The target is large ribosomal subunit protein eL8: MEKSYVKFETPEDVSQKALDLVESSYRTGKVKKGTNEVIKSIERGESKLVVIAEDVNPPEVVYYLPSLCEDKKVPYVYVKKKADLGSKVGIASAASVSIVDYGKNEELYKSIVSALEQIKK

The starting antibody Fv, numbered sequentially along each chain: VH: QVQLVQSGAEVKKPGASVKVSCKAFGYTFTDNSIHWVRQAPGQGLEWVGWILPLMGLTFYAQKFQGRVTMTRDTSISTAYMELSRLRSDDTAVYYCARYDLDLDYGGVSWGQGTMVTVSS VL: DIQMTQSPSSVSASVGDRVTIACQASQYINDYLNWYQQRPGKAPQLLIYKADSLESGVPSRFSGSGSGTDFTLTINSLQPEDFATYYCQQTNDIPYTFGGGTKLEIK

Folding the sequences together gives this model.
Amino acid sequence: MEKSYVKFETPEDVSQKALDLVESSYRTGKVKKGTNEVIKSIERGESKLVVIAEDVNPPEVVYYLPSLCEDKKVPYVYVKKKADLGSKVGIASAASVSIVDYGKNEELYKSIVSALEQIKK
Amino acid sequence: QVQLVQSGAEVKKPGASVKVSCKAFGYTFTDNSIHWVRQAPGQGLEWVGWILPLMGLTFYAQKFQGRVTMTRDTSISTAYMELSRLRSDDTAVYYCARYDLDLDYGGVSWGQGTMVTVSS
Amino acid sequence: DIQMTQSPSSVSASVGDRVTIACQASQYINDYLNWYQQRPGKAPQLLIYKADSLESGVPSRFSGSGSGTDFTLTINSLQPEDFATYYCQQTNDIPYTFGGGTKLEIK
């Protein structure tokens, strides 16, 4: 709610699932981290899910991600803290992460996407 | 080291347009935002808008919506701000500034400023 | 838009004095606040970012504090080169509004 790029409220259980999927995809699949790499993955059609922190500053780092994801039909979801997101991919903080390959975690992925579809109604 | 070099001073009549350039050195131009800030003589700083050079995405403060256009040419690492339908109260120094998009950011770097004078 | 209110609008002080400048945001901005110094005829220069982090090359007599909506810039042991105008800017969300400025003059 506090940042203009946060387009919807993500339930806490969905955020936690997103963090879990990021961590497992980092270990056994393929993720992109860093603003430019996330954008490239969306543009190239490689992204399965984009996870965006709600406390990003400056917000222009992630400002265009919601509209880019909508344009490319890529699901996106929010987590509260960039520190939490970064810890799942082995860095101090991350503004956003793109899941390119979720590996063996298809059921967790589907659970998140299903929840997002209900929220966007 | 980051350096922003702006085009020279302009004198314009009311109703004209002005286009100010800002050439960036010392960093990867598409990795950071360029903000435009103006300052009328004897007045404070006023944020005009920004451009994200990677995709050319812009945001303009409401006061300037419909009169300002921000563009860039990534091949020469240059940002531009064009202000149309000029009036005397647009007389100001126009600054470009590069904001470091690193999450722990400091390192805001300013251009030297471009004086735009609008007079009859 | 987030309104930034600076006080005082001007202050007179002597070399060696301690000066405190206040900045208040109209809504919660966490610690996303920058302080700038602008000498006459020059572009602004960053002093403090993220409320309390000193920019590289800035003398340690400058310090910042605050979070949420209330912020301060403190100059300990004022020097002749510190006569300038000081601005706060919130960097929490667009548009990135500035405070009205505080002019620091020598007595």

All structures and binding outcomes here are computed predictions, not measurements.

## VL Asp93→Asn

In CDR-L3, VL Asp93 hydrogen-bonds to the backbone and side chain of target Ser4. In the prediction, Asp93→Asn appears to impair binding. The mutant has no reliable pose to inspect, but a neutral amide may accept those bonds less well than a carboxylate. The starting design remains the baseline.

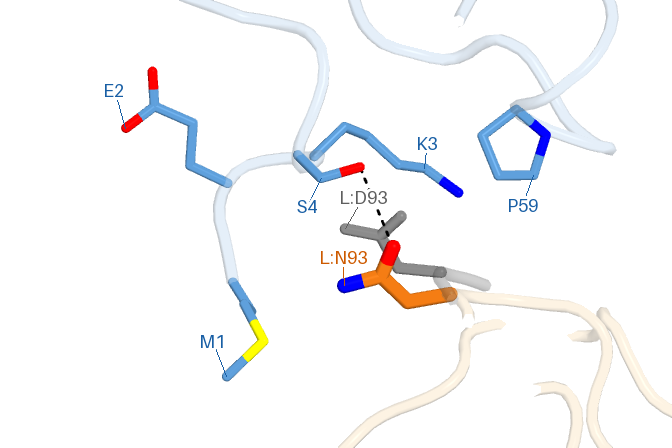
VL Asp93→Asn near target Lys3 and Ser4, with the old side chain gray, the new one orange and target residues blue. These views use one predicted model apiece and draw its polar contacts as dashes; the text counts only contacts that most of the models share.

## VH Leu101→Val and Leu103→Ile

In CDR-H3, VH Leu101 rests against target Pro58, Glu60 and Val61, while VH Leu103 only grazes target Asn57. The model says the pair leaves the interface about as strong as before. Val101 no longer reaches Glu60, Ile103 meets target Lys82, and VL Thr91 loses its backbone hydrogen bond to Asn57. Gains and losses may cancel, and neither substitution is kept.

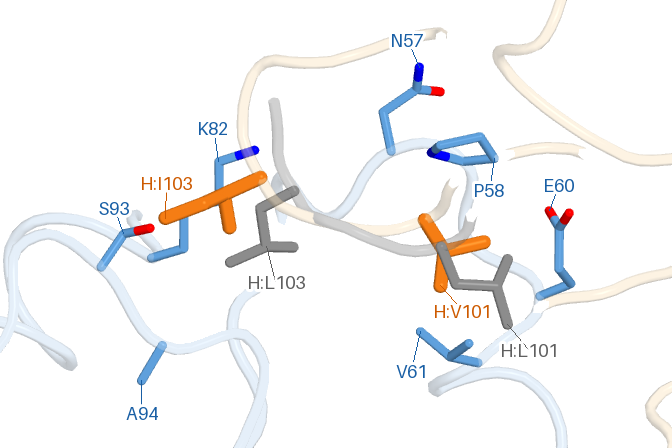
VH Leu101→Val and Leu103→Ile, with target residues including Asn57, Pro58, Glu60, Val61 and Lys82.

## VH Ser33→Asp

VH Ser33, in CDR-H1, sits against target Glu60 and hydrogen-bonds to it. If I had to sum up the prediction for Ser33→Asp in a word, it'd be worse. No dependable pose emerges, though a larger, negatively charged side chain plausibly fits poorly beside a glutamate. Serine stays.

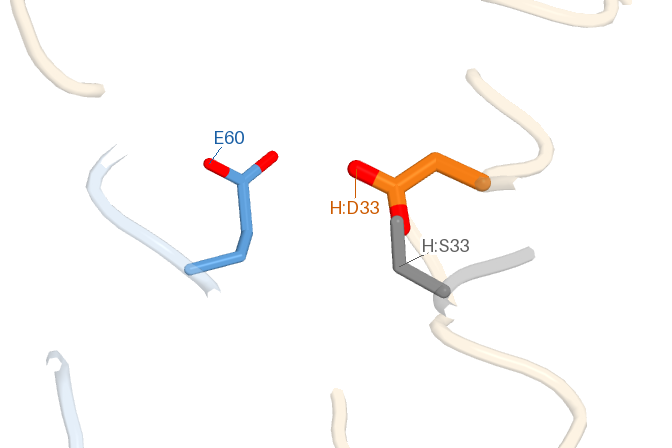
VH Ser33→Asp beside target Glu60.

## VH Leu57→Phe

VH Leu57, in CDR-H2, leans on Tyr64 in a target helix. Leu57→Phe appears to improve predicted binding and enters the baseline. Phenylalanine keeps the same partner, although VH Leu54 loses contact with target Ile39. An aromatic ring probably offers the tyrosine a broader surface than leucine does.

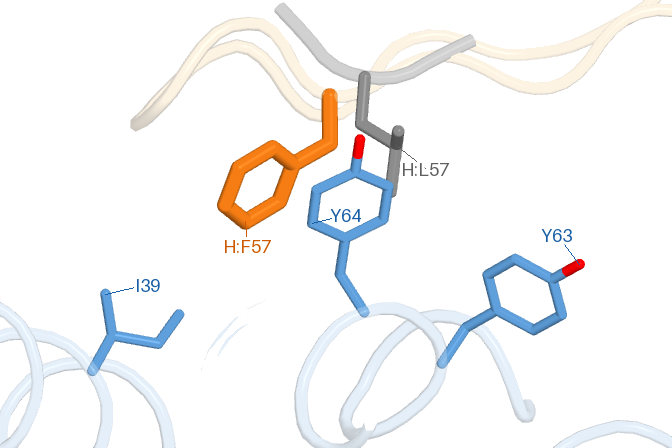
VH Leu57→Phe with target Ile39, Tyr63 and Tyr64.

## VH Asp31→His

In this baseline, VH Asp31 of CDR-H1 only brushes target Asn36. The model says Asp31→His makes little difference to binding. Histidine is just as peripheral, which may explain the tolerance, while VH Leu52 picks up contact with target Tyr64. The baseline keeps aspartate.

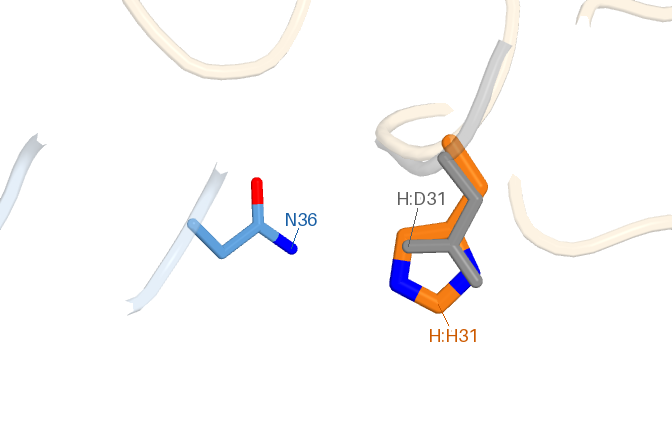
VH Asp31→His near target Asn36.

## VH Tyr99→Arg and VL Tyr32→Val

VH Tyr99, in CDR-H3, has no consistent target partner, and VL Tyr32, in CDR-L1, lies against target Asn57. In a word, the predicted result is better, and both substitutions carry forward.

Arg99 contacts target Pro58 and forms a salt bridge with target Glu60, while Val32 still meets Asn57. Elsewhere, VL Asn92 gains a hydrogen bond to target Lys3, and VH Tyr105 leaves Pro58. The new charge pair makes chemical sense, but this mutant cannot tell us which substitution is responsible.

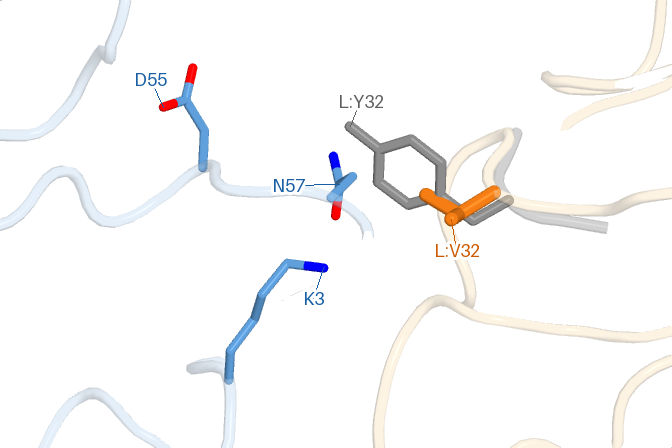
VL Tyr32→Val with target Lys3, Asp55 and Asn57.

## VH Met55→Arg

VH Met55, in CDR-H2, touches Ile39 and Glu43 on a target helix. Met55→Arg appears to improve modelled binding and joins the baseline. Arginine forms a salt bridge with Glu43, VH Leu52 gains contact with target Tyr64, and VH Asp31 loses a hydrogen bond to target Asn36. The likely benefit is that a long, flexible side chain now ends in a charge that complements its acidic neighbor.

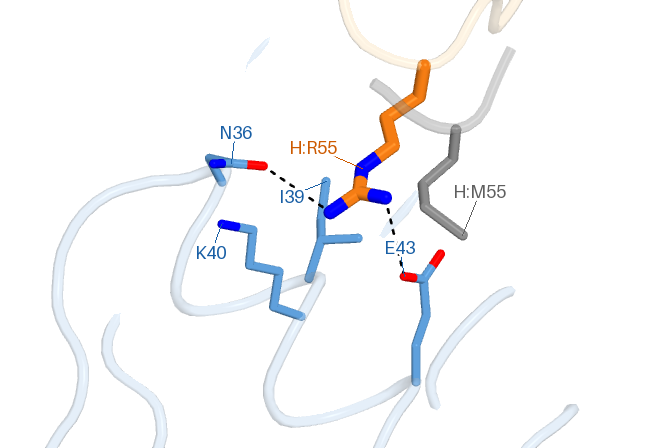
VH Met55→Arg with target Asn36, Ile39, Lys40 and Glu43.

## VH Leu103→Trp

VH Leu103 makes only glancing contact with target Asn57 and Pro58. The model says Leu103→Trp leaves binding essentially unchanged. Tryptophan merely skims the same residues, and VH Leu52 loses contact with target Tyr64. The extra bulk seems to find nothing to fill, so leucine stays.

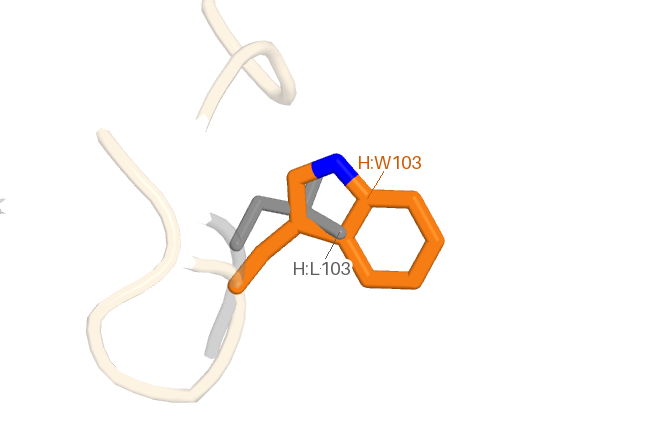
VH Leu103→Trp, with no target residue close enough to be drawn.

## VL Asp93→Asn on the current baseline

VL Asp93 now nestles against target Lys3 and Ser4, still hydrogen-bonded to the serine's backbone and side chain. My one-word summary of the prediction for Asp93→Asn is worse. Asparagine loses those bonds and only grazes target Glu2, Lys3 and Ser4, although VL Ile94 gains contact with target Pro59. Since the two side chains are so similar in shape, the carboxylate itself probably matters. Aspartate is retained.

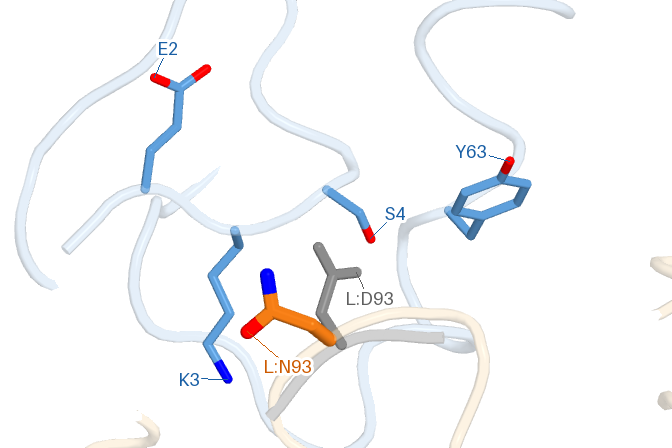
VL Asp93→Asn with target Glu2, Lys3, Ser4 and Tyr63.

## VH Leu52→Phe

VH Leu52, in CDR-H2, contacts target Glu60 and Tyr64. Leu52→Phe appears to impair predicted binding and is dropped. The ring gives up both partners for a faint touch on target Ile39, and VH Thr58 loses its backbone hydrogen bond to Tyr64. Phenylalanine may be too bulky for the space leucine occupies.

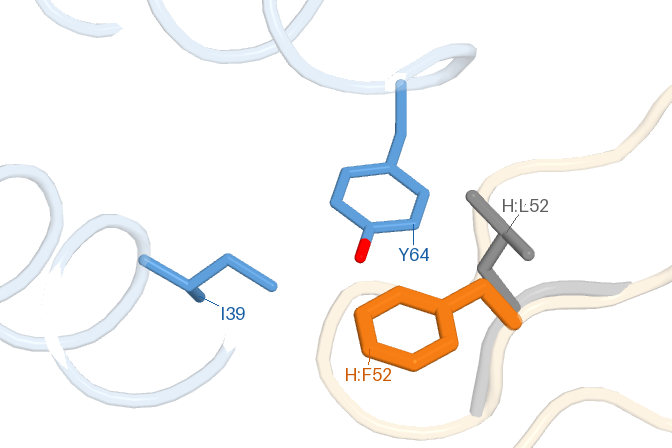
VH Leu52→Phe near target Ile39 and Tyr64, with the old binder laid onto the new pose.

## VL Tyr96→Glu

VL Tyr96, in CDR-L3, lies against target Pro59 and Glu60 and hydrogen-bonds to the latter. The model says Tyr96→Glu weakens the interface. Those contacts give way to a negative charge close to Glu60, so repulsion probably compounds the loss of the ring. Tyrosine stays.

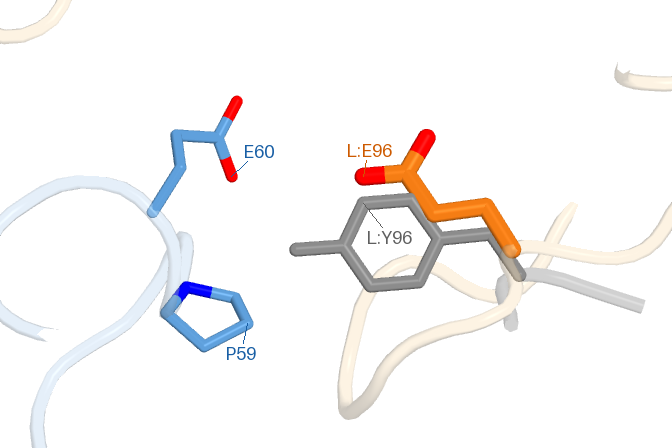
VL Tyr96→Glu beside target Pro59 and Glu60.

## VH Ser33→Asn

VH Ser33 still touches and hydrogen-bonds to target Glu60. Summing up the prediction for Ser33→Asn takes two words: far worse. Asparagine keeps a hydrogen bond but loses the close packing. VH Leu52 also comes away from Glu60, and VL Asp93 from target Lys3. Together with the aspartate mutant, this suggests a site with room for only a small side chain, and the baseline is unchanged.

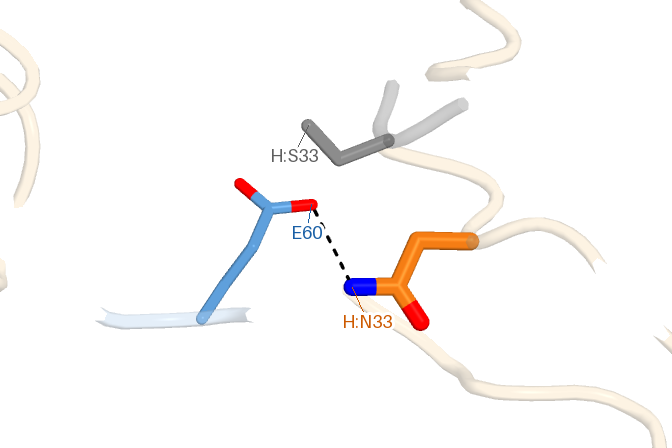
VH Ser33→Asn beside target Glu60.

## VL Ile94→Val

VL Ile94, in CDR-L3, rests on target Tyr63. Ile94→Val appears to improve computed binding and is carried forward. Valine meets the same tyrosine, so the contacts don't explain the gain.

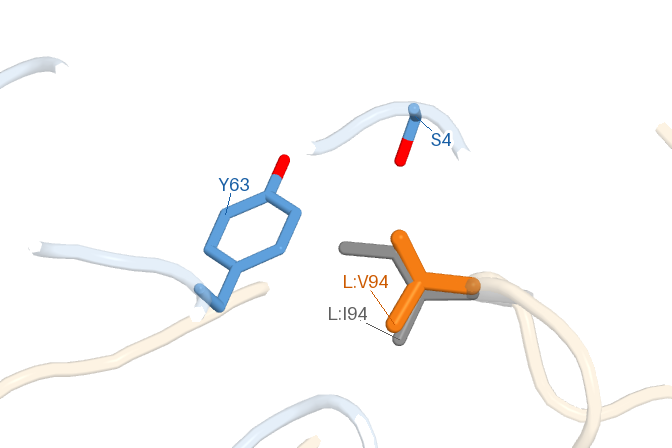
VL Ile94→Val with target Ser4 and Tyr63.

## VL Asp93→Leu

In the new baseline, VL Asp93 retains its contact with target Lys3 and its hydrogen bonds to target Ser4. The model says Asp93→Leu greatly weakens the interface. Leucine only brushes target Glu2 and Ser4, and a regained hydrogen bond from VH Asp31 to target Asn36 does not compensate. The likely problem is that a nonpolar side chain cannot accept the serine's hydrogen bonds. Aspartate stays.

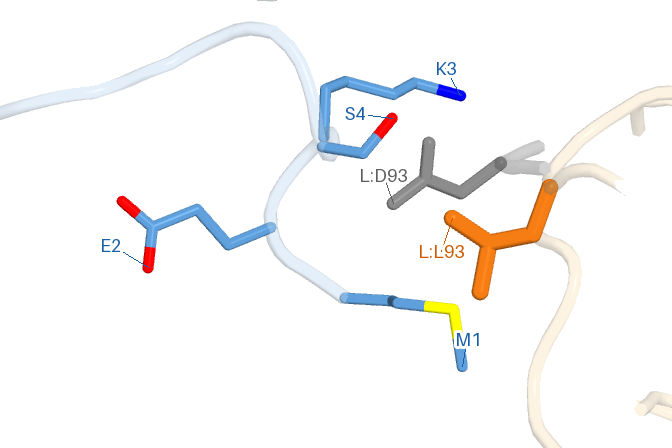
VL Asp93→Leu with target Met1, Glu2, Lys3 and Ser4.

## VH Arg99→His

VH Arg99 lies against target Pro58 and forms a salt bridge with target Glu60. If I had to give the prediction for Arg99→His one word, it'd be neutral. Histidine hardly reaches Glu60, so the salt bridge seems dispensable here, which cautions against crediting it for the earlier double mutant's gain. The baseline keeps arginine.

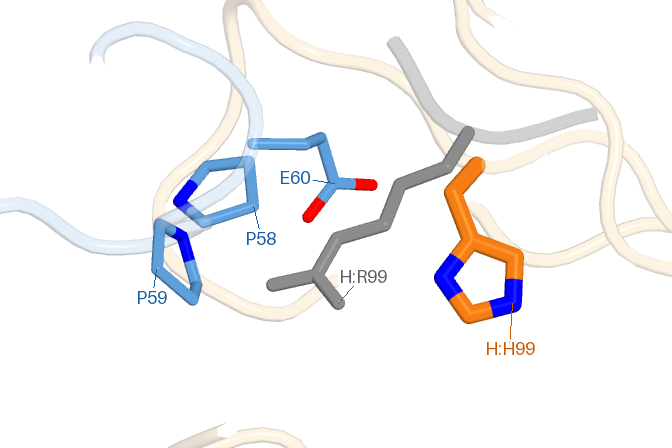
VH Arg99→His with target Pro58, Pro59 and Glu60.

## VL Asn92→Val

VL Asn92, in CDR-L3, makes a backbone hydrogen bond to target Lys3. Asn92→Val appears to impair predicted binding and is not kept. That bond survives, and VL Thr91 and Tyr96 even gain contact with target Pro58, so the contacts leave this result unexplained.

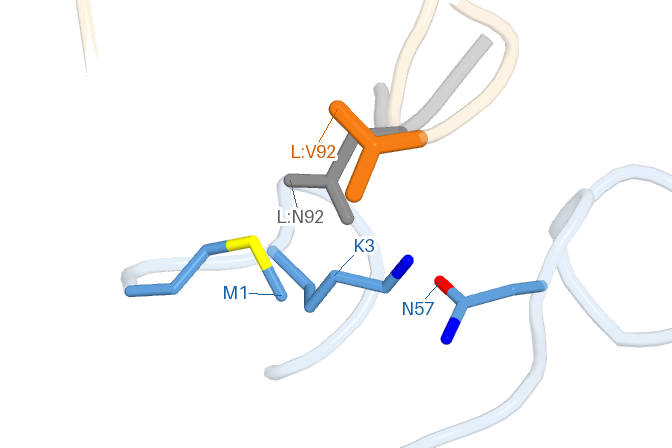
VL Asn92→Val with target Met1, Lys3 and Asn57.

## What the predictions favor

The best design overall: VH: QVQLVQSGAEVKKPGASVKVSCKAFGYTFTDNSIHWVRQAPGQGLEWVGWILPLRGFTFYAQKFQGRVTMTRDTSISTAYMELSRLRSDDTAVYYCARRDLDLDYGGVSWGQGTMVTVSS VL: DIQMTQSPSSVSASVGDRVTIACQASQYINDVLNWYQQRPGKAPQLLIYKADSLESGVPSRFSGSGSGTDFTLTINSLQPEDFATYYCQQTNDVPYTFGGGTKLEIK

It carries VH Met55→Arg, Leu57→Phe and Tyr99→Arg, plus VL Tyr32→Val and Ile94→Val. Its interface is confidently modelled and predicted to be far better than the starting one.

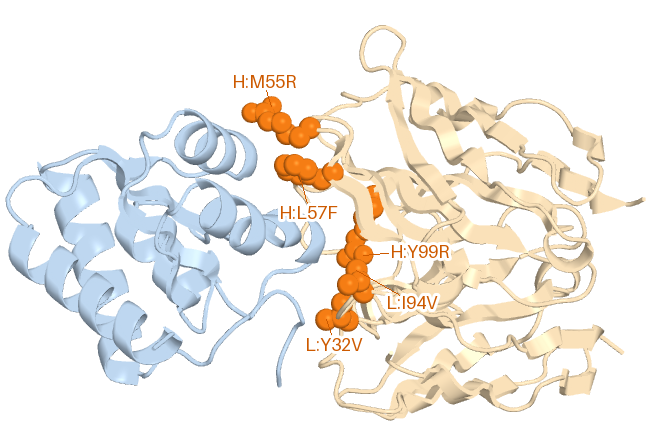
The final complex, with the target pale blue, the binder pale orange and side chains that differ from the start as orange spheres.

The predictions favor a binder that surrounds target Glu60 with hydrogen-bond donors, here VH Ser33, VH His35 and VL Tyr96, with VH Trp50 and Leu52 packed alongside. Keep VH position 33 small, and avoid phenylalanine at VH 52 or acidic side chains facing Glu60. At the target's N-terminal loop, they favor aspartate at VL 93 to bond with Ser4, and asparagine over valine at VL 92.

On the target's helices, the preferred partners are an aromatic ring at VH 57 for Tyr64, a compact hydrophobic valine at VL 94 for Tyr63, and a positive charge at VH 55 for Glu43. The substitutions tried at VH 31, 101 and 103 change little, and VH 99 accepts histidine about as well as arginine. Expect more freedom at those positions than at VH Ser33 or VL Asp93, where the predicted losses are largest.